# Minibinder swaps against a Staphylococcus GNAT family N-acetyltransferase

An isoleucine on one of the target's helices sits at the center of this site, offering a hydrophobic knob among mostly polar neighbors. The target is a GNAT family N-acetyltransferase from Staphylococcus, and the binder is a helical protein of 77 residues. Every complex described here is a model, and every binding outcome is a prediction drawn from those models rather than a measurement.

Target sequence: MTHIRYLTIEDLPIYHALLLQGIDKKLEVMAWKLQNKKCLEEANISRILSPETTDYNIIGAFDGEELIGAVTLIHTNRYSIAHKATLENMCVKGENHNARASISNLLMRKVFEICDEKQIEILMTSLVSNNISGKVFFSNLNFETLVLEQHARKYEDYYVDEHWLIYYFNKQDIELFE

Starting binder: MDFTKDDIKDLLQYLGKKGKDFSEERRKKVNEYKNVDTEEEVKELMKEVLKDEDYLKLLKKLFAEKTAKEIEEFVNR

A model of the two together, with the target as the first chain:
Amino acid sequence: MTHIRYLTIEDLPIYHALLLQGIDKKLEVMAWKLQNKKCLEEANISRILSPETTDYNIIGAFDGEELIGAVTLIHTNRYSIAHKATLENMCVKGENHNARASISNLLMRKVFEICDEKQIEILMTSLVSNNISGKVFFSNLNFETLVLEQHARKYEDYYVDEHWLIYYFNKQDIELFE
Amino acid sequence: MDFTKDDIKDLLQYLGKKGKDFSEERRKKVNEYKNVDTEEEVKELMKEVLKDEDYLKLLKKLFAEKTAKEIEEFVNR
């Protein structure tokens, strides 16, 4: 049975290992947004798992004691922007496409519950532009494509484009203002 | 270039959803994704769908020209 909970500093080694698997692009890991190798240094991961970093909500999916998926919800409780949040670093393990999609759905269910608790109205994420299954996954959850960000990431020999996706929790209320 | 069979099945489902205003005959073709399972079958179905200029334009709109080219290259291998 899969259990969903917040990650803490005590989860650092297993979270670090999961993120490294996502960067290696192993078939068992589905990653929509990963940071570069420097962002995966233990000190950086320790900082975002620290209780001092209040904007980061890292949610993990567990099979027993094994971490099999994670996603980060970033929410700043600051005037004028507290109604918005961003998703980053979704990494999911599984034997096949359906198993990974199932875990991703469980993580997103928890994300939506947290958004409701925090009164978040808008949830955004970005994906590498050729991440077909990621875009389809979020579209099936009623995320919409907001924009293609050309040259979203610059590397030594090339650029990567990204799609920004957006979810409106109270879409009917938005339509009333038109 | 690391697309999978499942990526292309997901894409077929997505194109069917986004192309709901296309002709009934064309929509029936794309919806055959539910009945195919091997990599060969899935690639062949995508190739047939992309012969339709309206689905090719839709693909380029949804994923931009660069990604559409990568997909075409993958299914034609």

The isoleucine is I132, and the binder surrounds it with F3, D7, L11, F63 and I71. Along binder helix 1, D6 rests against target H97, D7 hydrogen-bonds to target S133, D10 bonds to both, and Y14 lies over target V136 and S139. From helix 4, the backbone of binder L62 bonds to target K135, while T67 and E70 on helix 5 meet the target's loop residue N130.

Each variant is made from the current lead, initially the starting binder, and is compared with it. All swaps are in the binder.

## K17R

With K17R, the design is predicted to bind better. The lysine on helix 1 only grazes target S139 and N140, whereas arginine hydrogen-bonds to both. Its longer reach and broad guanidinium group probably help it bridge the serine hydroxyl and the asparagine amide. This variant becomes the current lead.

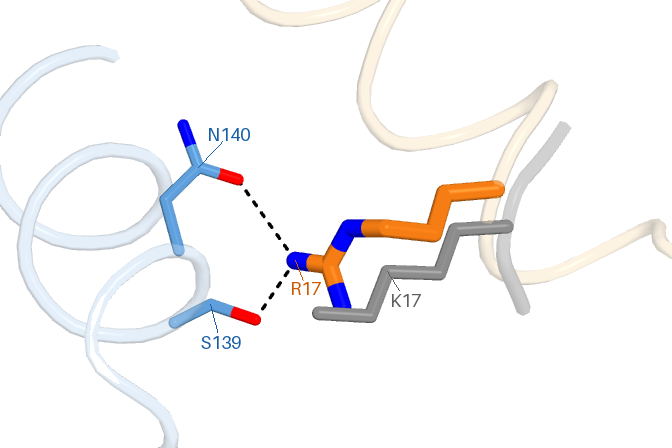
K17R beside target S139 and N140, with the old side chain in gray, the new one in orange and target residues in blue. These views use one predicted model apiece and draw its polar contacts as dashes; some don't hold up in repeat predictions, and the text doesn't count them.

## D7E, R17K and I71V

Combining D7E, R17K and I71V gives a much poorer predicted binder. D7 on helix 1 bonds to target S133 and packs against I132, but the longer glutamate hardly meets either. Lysine at 17 bonds to target N140 without holding S139, and the smaller valine on helix 5 falls almost out of reach of I132. Binder F3 also loses its packing on target N130. Even conservative swaps can loosen a close fit, though no single one can be blamed here. The lead stays.

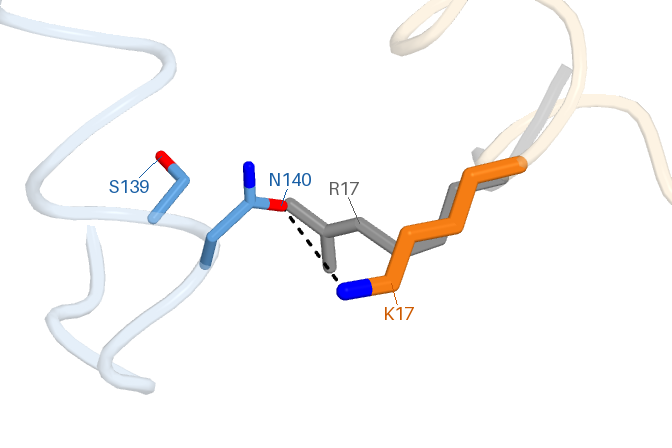
R17K next to target S139 and N140.

## D7L, L11M, Q13H and R17Q

The variant carrying D7L, L11M, Q13H and R17Q, all on helix 1, is predicted to bind far worse. It has no reliable modeled placement, so its new contacts are unknown. In the lead, D7 and L11 pack against target I132, D7 bonds to S133, R17 bonds to S139 and N140, and Q13 merely brushes N140. Leucine cannot supply the side-chain hydrogen bond of D7, and glutamine is shorter than arginine, so either could contribute. None of the swaps is kept.

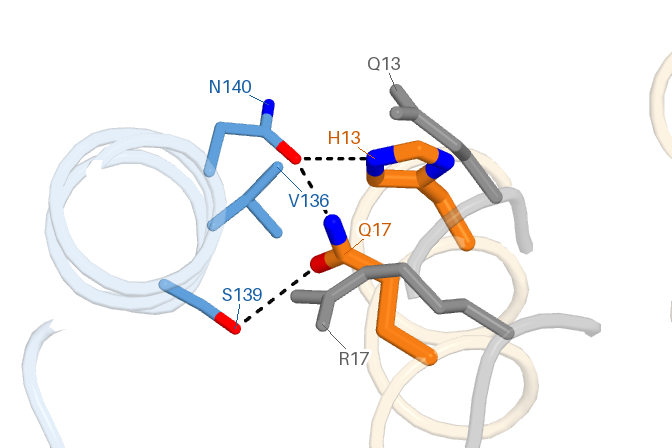
R17Q and Q13H with target V136, S139 and N140.

## L62Y

L62Y alone makes a far poorer predicted binder. This helix 4 position bonds to target K135 through its backbone both before and after the swap, so the contacts do not explain the drop. The larger, more polar ring may fit the surroundings less well than leucine. L62 is retained.

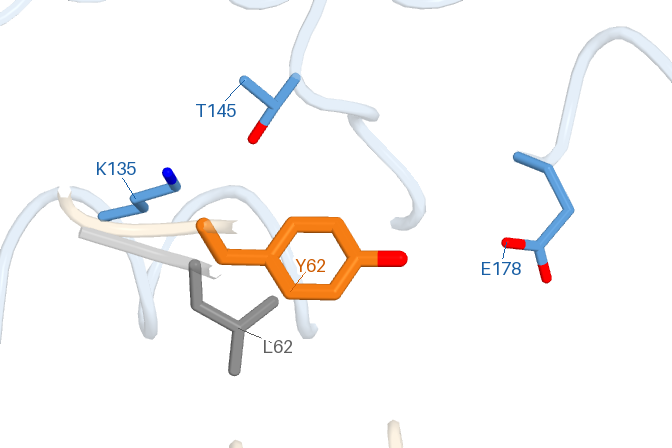
L62Y with target K135, T145 and E178.

## K18E, M46A, A64G and E73D

Together, K18E, M46A, A64G and E73D are predicted to make the design bind better. Position 18 on helix 1 still only skims target S139, and loop position 64 does the same with target L148. Positions 46 on helix 3 and 73 on helix 5 have no lasting target contact in either form.

The gains appear elsewhere: binder D10 packs against target S133, Y14 packs against K135, and the L62 backbone adds a bond to H163. The binder may be settling a little differently, but the effect cannot be assigned to one swap. All four pass into the current lead.

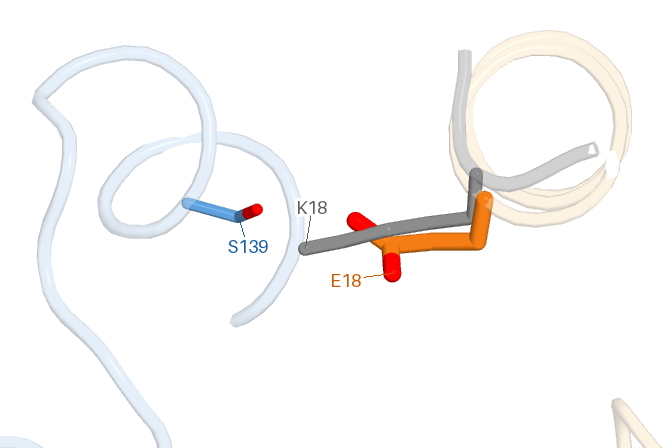
K18E near target S139.

## Q13F, E24K and E72L

Q13F with E24K and E72L is predicted to bind much worse. Q13 lightly touches target N140, while the phenylalanine here finds no stable partner. Positions 24 on helix 2 and 72 on helix 5 stay clear of the target.

Binder D10 gains packing on target H97 but loses it on S133, Y14 trades K135 for N140, and L11 comes off I132. This suggests that helix 1 sits less favorably, although the responsible swap is unclear. The lead is unchanged.

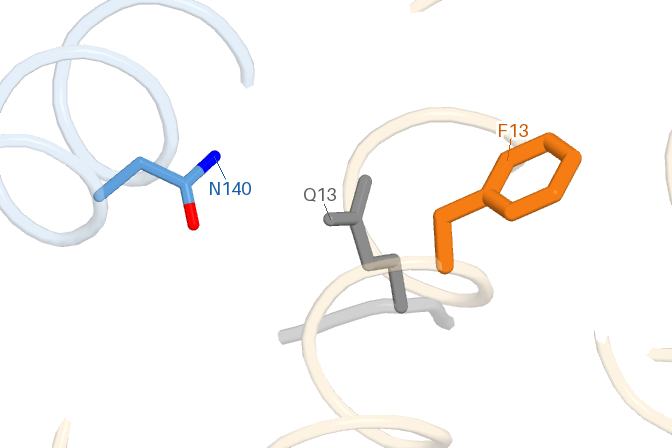
Q13F beside target N140.

## R26Q, K43V and K60R

After R26Q, K43V and K60R, the design is predicted to bind about as well as before. These positions lie on helices 2, 3 and 4, respectively, and none engages the target consistently with either side chain. That distance from the interface plausibly explains the tolerance. The variant is not adopted.

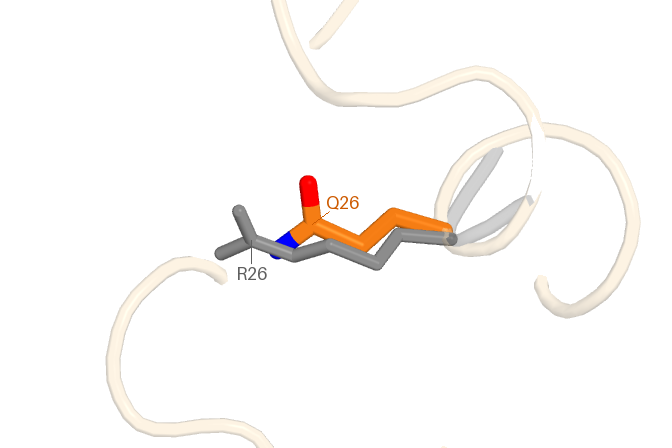
R26Q, with no target residue close enough to be drawn.

## L11V, R17V and K66A

A much poorer predicted binder results from L11V, R17V and K66A. Valine at 11 still packs against target I132, but at 17 it gives up the hold on S139 and N140. Alanine at 66, on helix 5, loses the bond that lysine makes in the lead to the backbone of target Y159, and only skirts Y159 and D161.

Binder D7 and D10 also lose their bonds to target S133, and I71 leaves I132. Replacing long hydrogen-bond donors with short nonpolar groups may loosen the whole interface. These swaps are dropped.

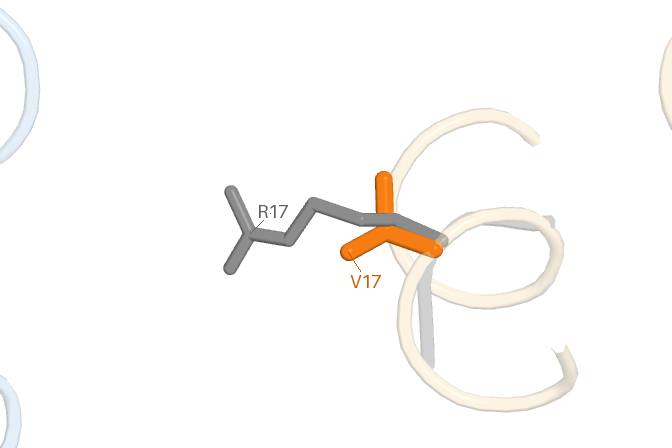
R17V, with the old binder laid onto the new pose and no target residue near enough to draw.

## M1Y, D2Y, D10F and R17S

With M1Y, D2Y, D10F and R17S, the binder is predicted to bind far worse. In the N-terminal loop, Y1 packs against target N130, which methionine scarcely reaches, and position 2 remains uninvolved. F10 covers target H97, S133 and V136 but cannot make the aspartate's hydrogen bonds. S17 no longer holds S139 or N140.

The binder shifts. Its K66 forms a salt bridge with target D161, L62 packs against K135, and Y14 moves from K135 to N140. Meanwhile, L11 leaves I132 and L62 loses its bond to H163. The new contacts apparently do not make up for the lost ones, and the lead stands.

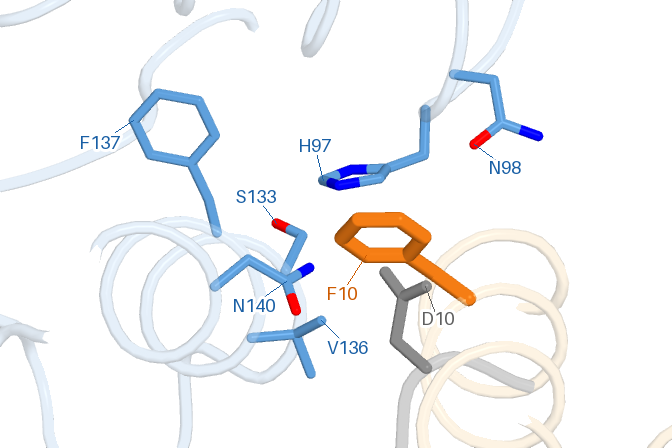
D10F among target H97, N98, S133, V136, F137 and N140.

## M1N, D7Y, D10N and L11I

M1N, D7Y, D10N and L11I yield a far poorer predicted binder. No dependable pose emerges. M1 hardly touches target N130 in the lead, but the other positions are central: D7 and D10 bond to S133, D10 also bonds to H97, and L11 packs against I132. Removing both carboxylates while adding a bulky ring and reshaping position 11 may upset that arrangement. Nothing is carried forward.

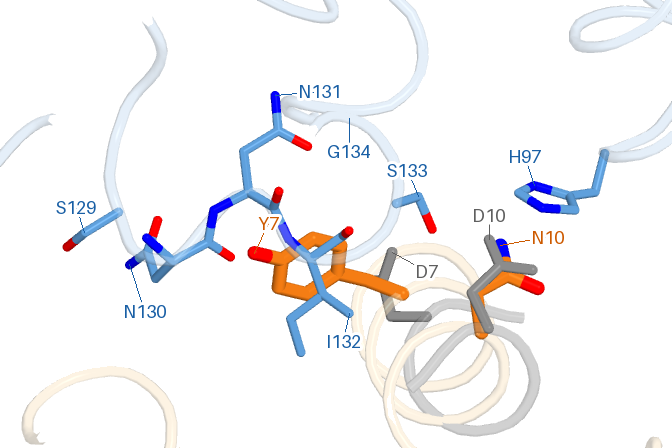
D7Y and D10N near target H97, N130, I132 and S133, with the variant laid onto the earlier design's pose.

## F3M, D10E, L62Y and E70M

The set F3M, D10E, L62Y and E70M is predicted to bind much worse. Its position on the target is too uncertain for contacts to be read. The swaps remove the ring that packs on target N130 and I132, lengthen the acid that bonds to H97 and S133, and replace the glutamate that bonds to N130. Since L62Y is already unfavorable alone, the result says little about the others. The lead remains.

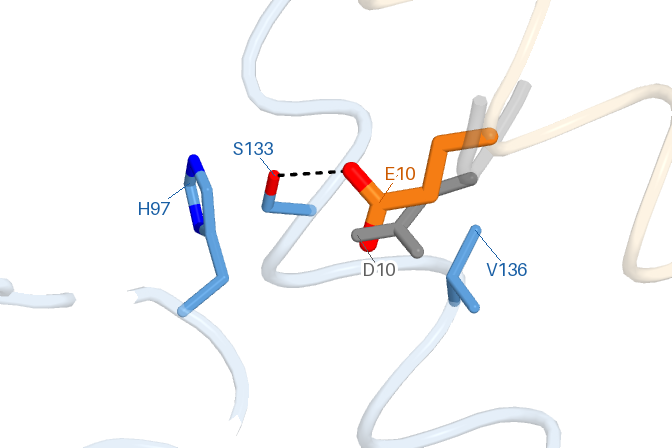
D10E with target H97, S133 and V136.

## Q13F, R26Q and K60R

Q13F, R26Q and K60R produce a better predicted binder. Where glutamine only brushes target N140, F13 now packs against V136, a natural hydrophobic partner. Positions 26 and 60 still make no lasting target contact.

F13 is the likeliest contributor, since the other swaps made little difference alongside K43V. It is never tested alone, however, and it misses V136 when combined with E24K and E72L, so any benefit seems to depend on context. This variant becomes the current lead.

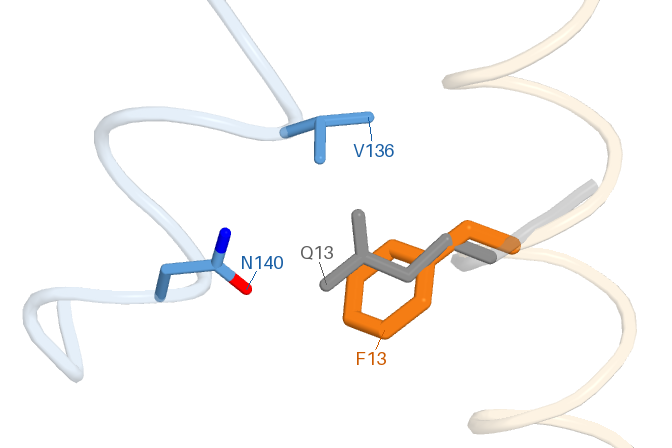
Q13F beside target V136 and N140.

## F13Y, Y14H, L62E and K66F

Introducing F13Y, Y14H, L62E and K66F gives a design that is predicted to bind worse. Y13 keeps target V136 and adds packing and a hydrogen bond with N140. E62 keeps its backbone bonds and gains a salt bridge with K135.

However, the smaller H14 retains only V136, losing K135 and S139, and F66 gives up the bond to the Y159 backbone. Binder R17 also switches from the side chain of target S139 to its backbone. The losses seem to outweigh the added polar contacts, and the swaps are set aside.

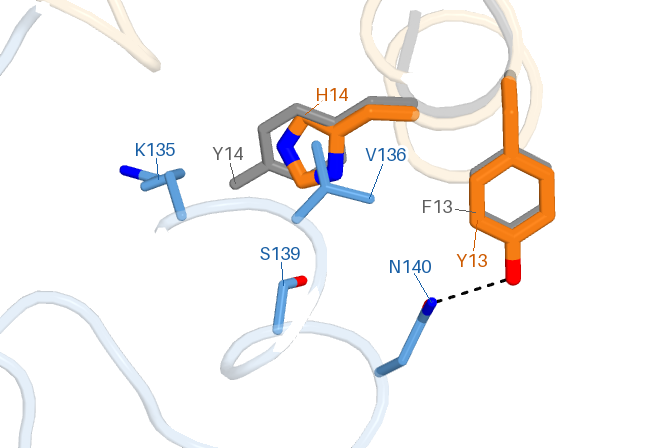
Y14H and F13Y with target K135, V136, S139 and N140.

## F3Y, D6E, D7E and F13K

The variant with F3Y, D6E, D7E and F13K is a much poorer predicted binder. Y3 keeps target I132 but loses N130, and E6 rests on H97 as aspartate does. E7 again fails to bond to S133, suggesting that this position needs the shorter acid, and K13 abandons V136.

Elsewhere, binder D10 stops packing on target S133 and E70 loses its bond to N130, while R17 gains a bond to the S139 backbone. The lead is kept.

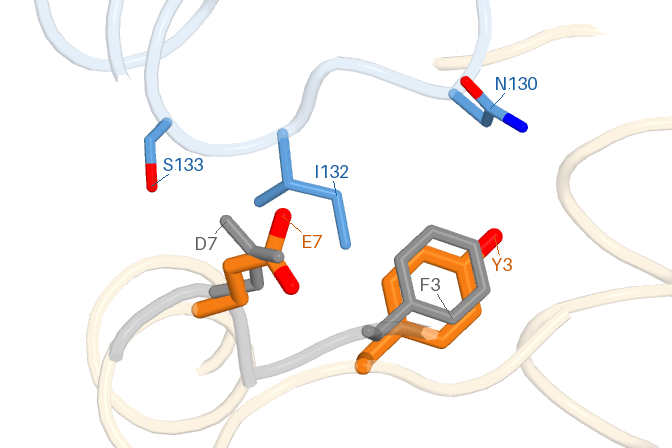
F3Y and D7E near target N130, I132 and S133.

## F3W

F3W leaves predicted binding essentially unchanged. Tryptophan preserves the packing on target N130 and I132 and adds a hydrogen bond to the N130 backbone, but binder E70 loses its own bond to N130. The gain and loss may cancel. F3 stays.

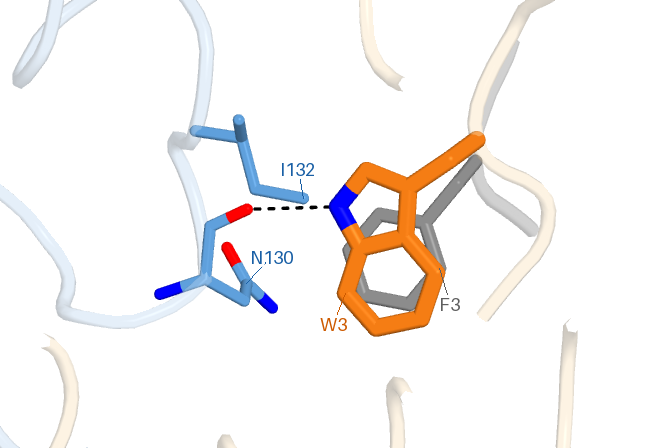
F3W against target N130 and I132.

## The final design

The best design overall is the lead formed by Q13F, R26Q and K60R, which also carries K17R, K18E, M46A, A64G and E73D. It is predicted to bind far better than the starting binder, and its interface is modeled with confidence.

Final binder: MDFTKDDIKDLLFYLGREGKDFSEEQRKKVNEYKNVDTEEEVKELAKEVLKDEDYLKLLRKLFGEKTAKEIEDFVNR

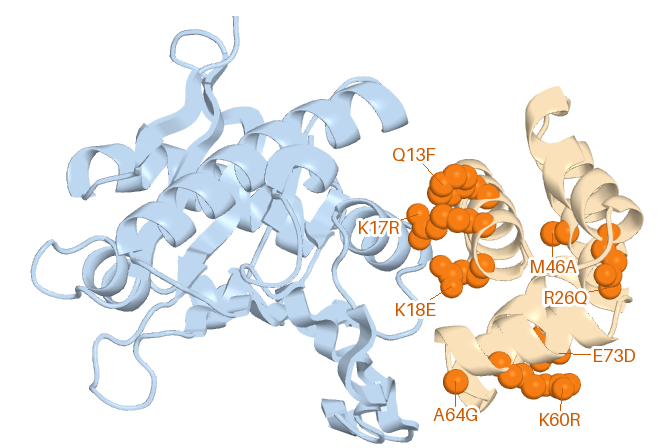
The final complex, with the target in pale blue, the binder in pale orange and side chains that differ from the start as orange spheres.

## What this target wants

The predictions favor hydrophobic cover around target I132, supplied by binder F3, L11, F63 and I71, with tryptophan tolerated at 3. Next to it, they favor short acids at binder 7 and 10 for hydrogen bonding to target S133 and, from 10, to H97. Further along, binder F13 and Y14 provide aromatic cover for target V136. Arginine at binder 17, bridging target S139 and N140, is the only predicted improvement traced to a single swap.

On the other side of the interface, the models favor keeping binder L62, whose backbone bonds to target K135 and H163. Binder K66 supplies a long donor for the target Y159 backbone, and the polar T67 and E70 hold target S129 and N130.

The clearest swap to avoid is L62Y. Variants that replace D7, D10 or R17 also all give much poorer predicted binders, though always with other swaps present. Overall, the predictions favor adding contacts at the edge of the site while preserving its central packing and hydrogen bonds.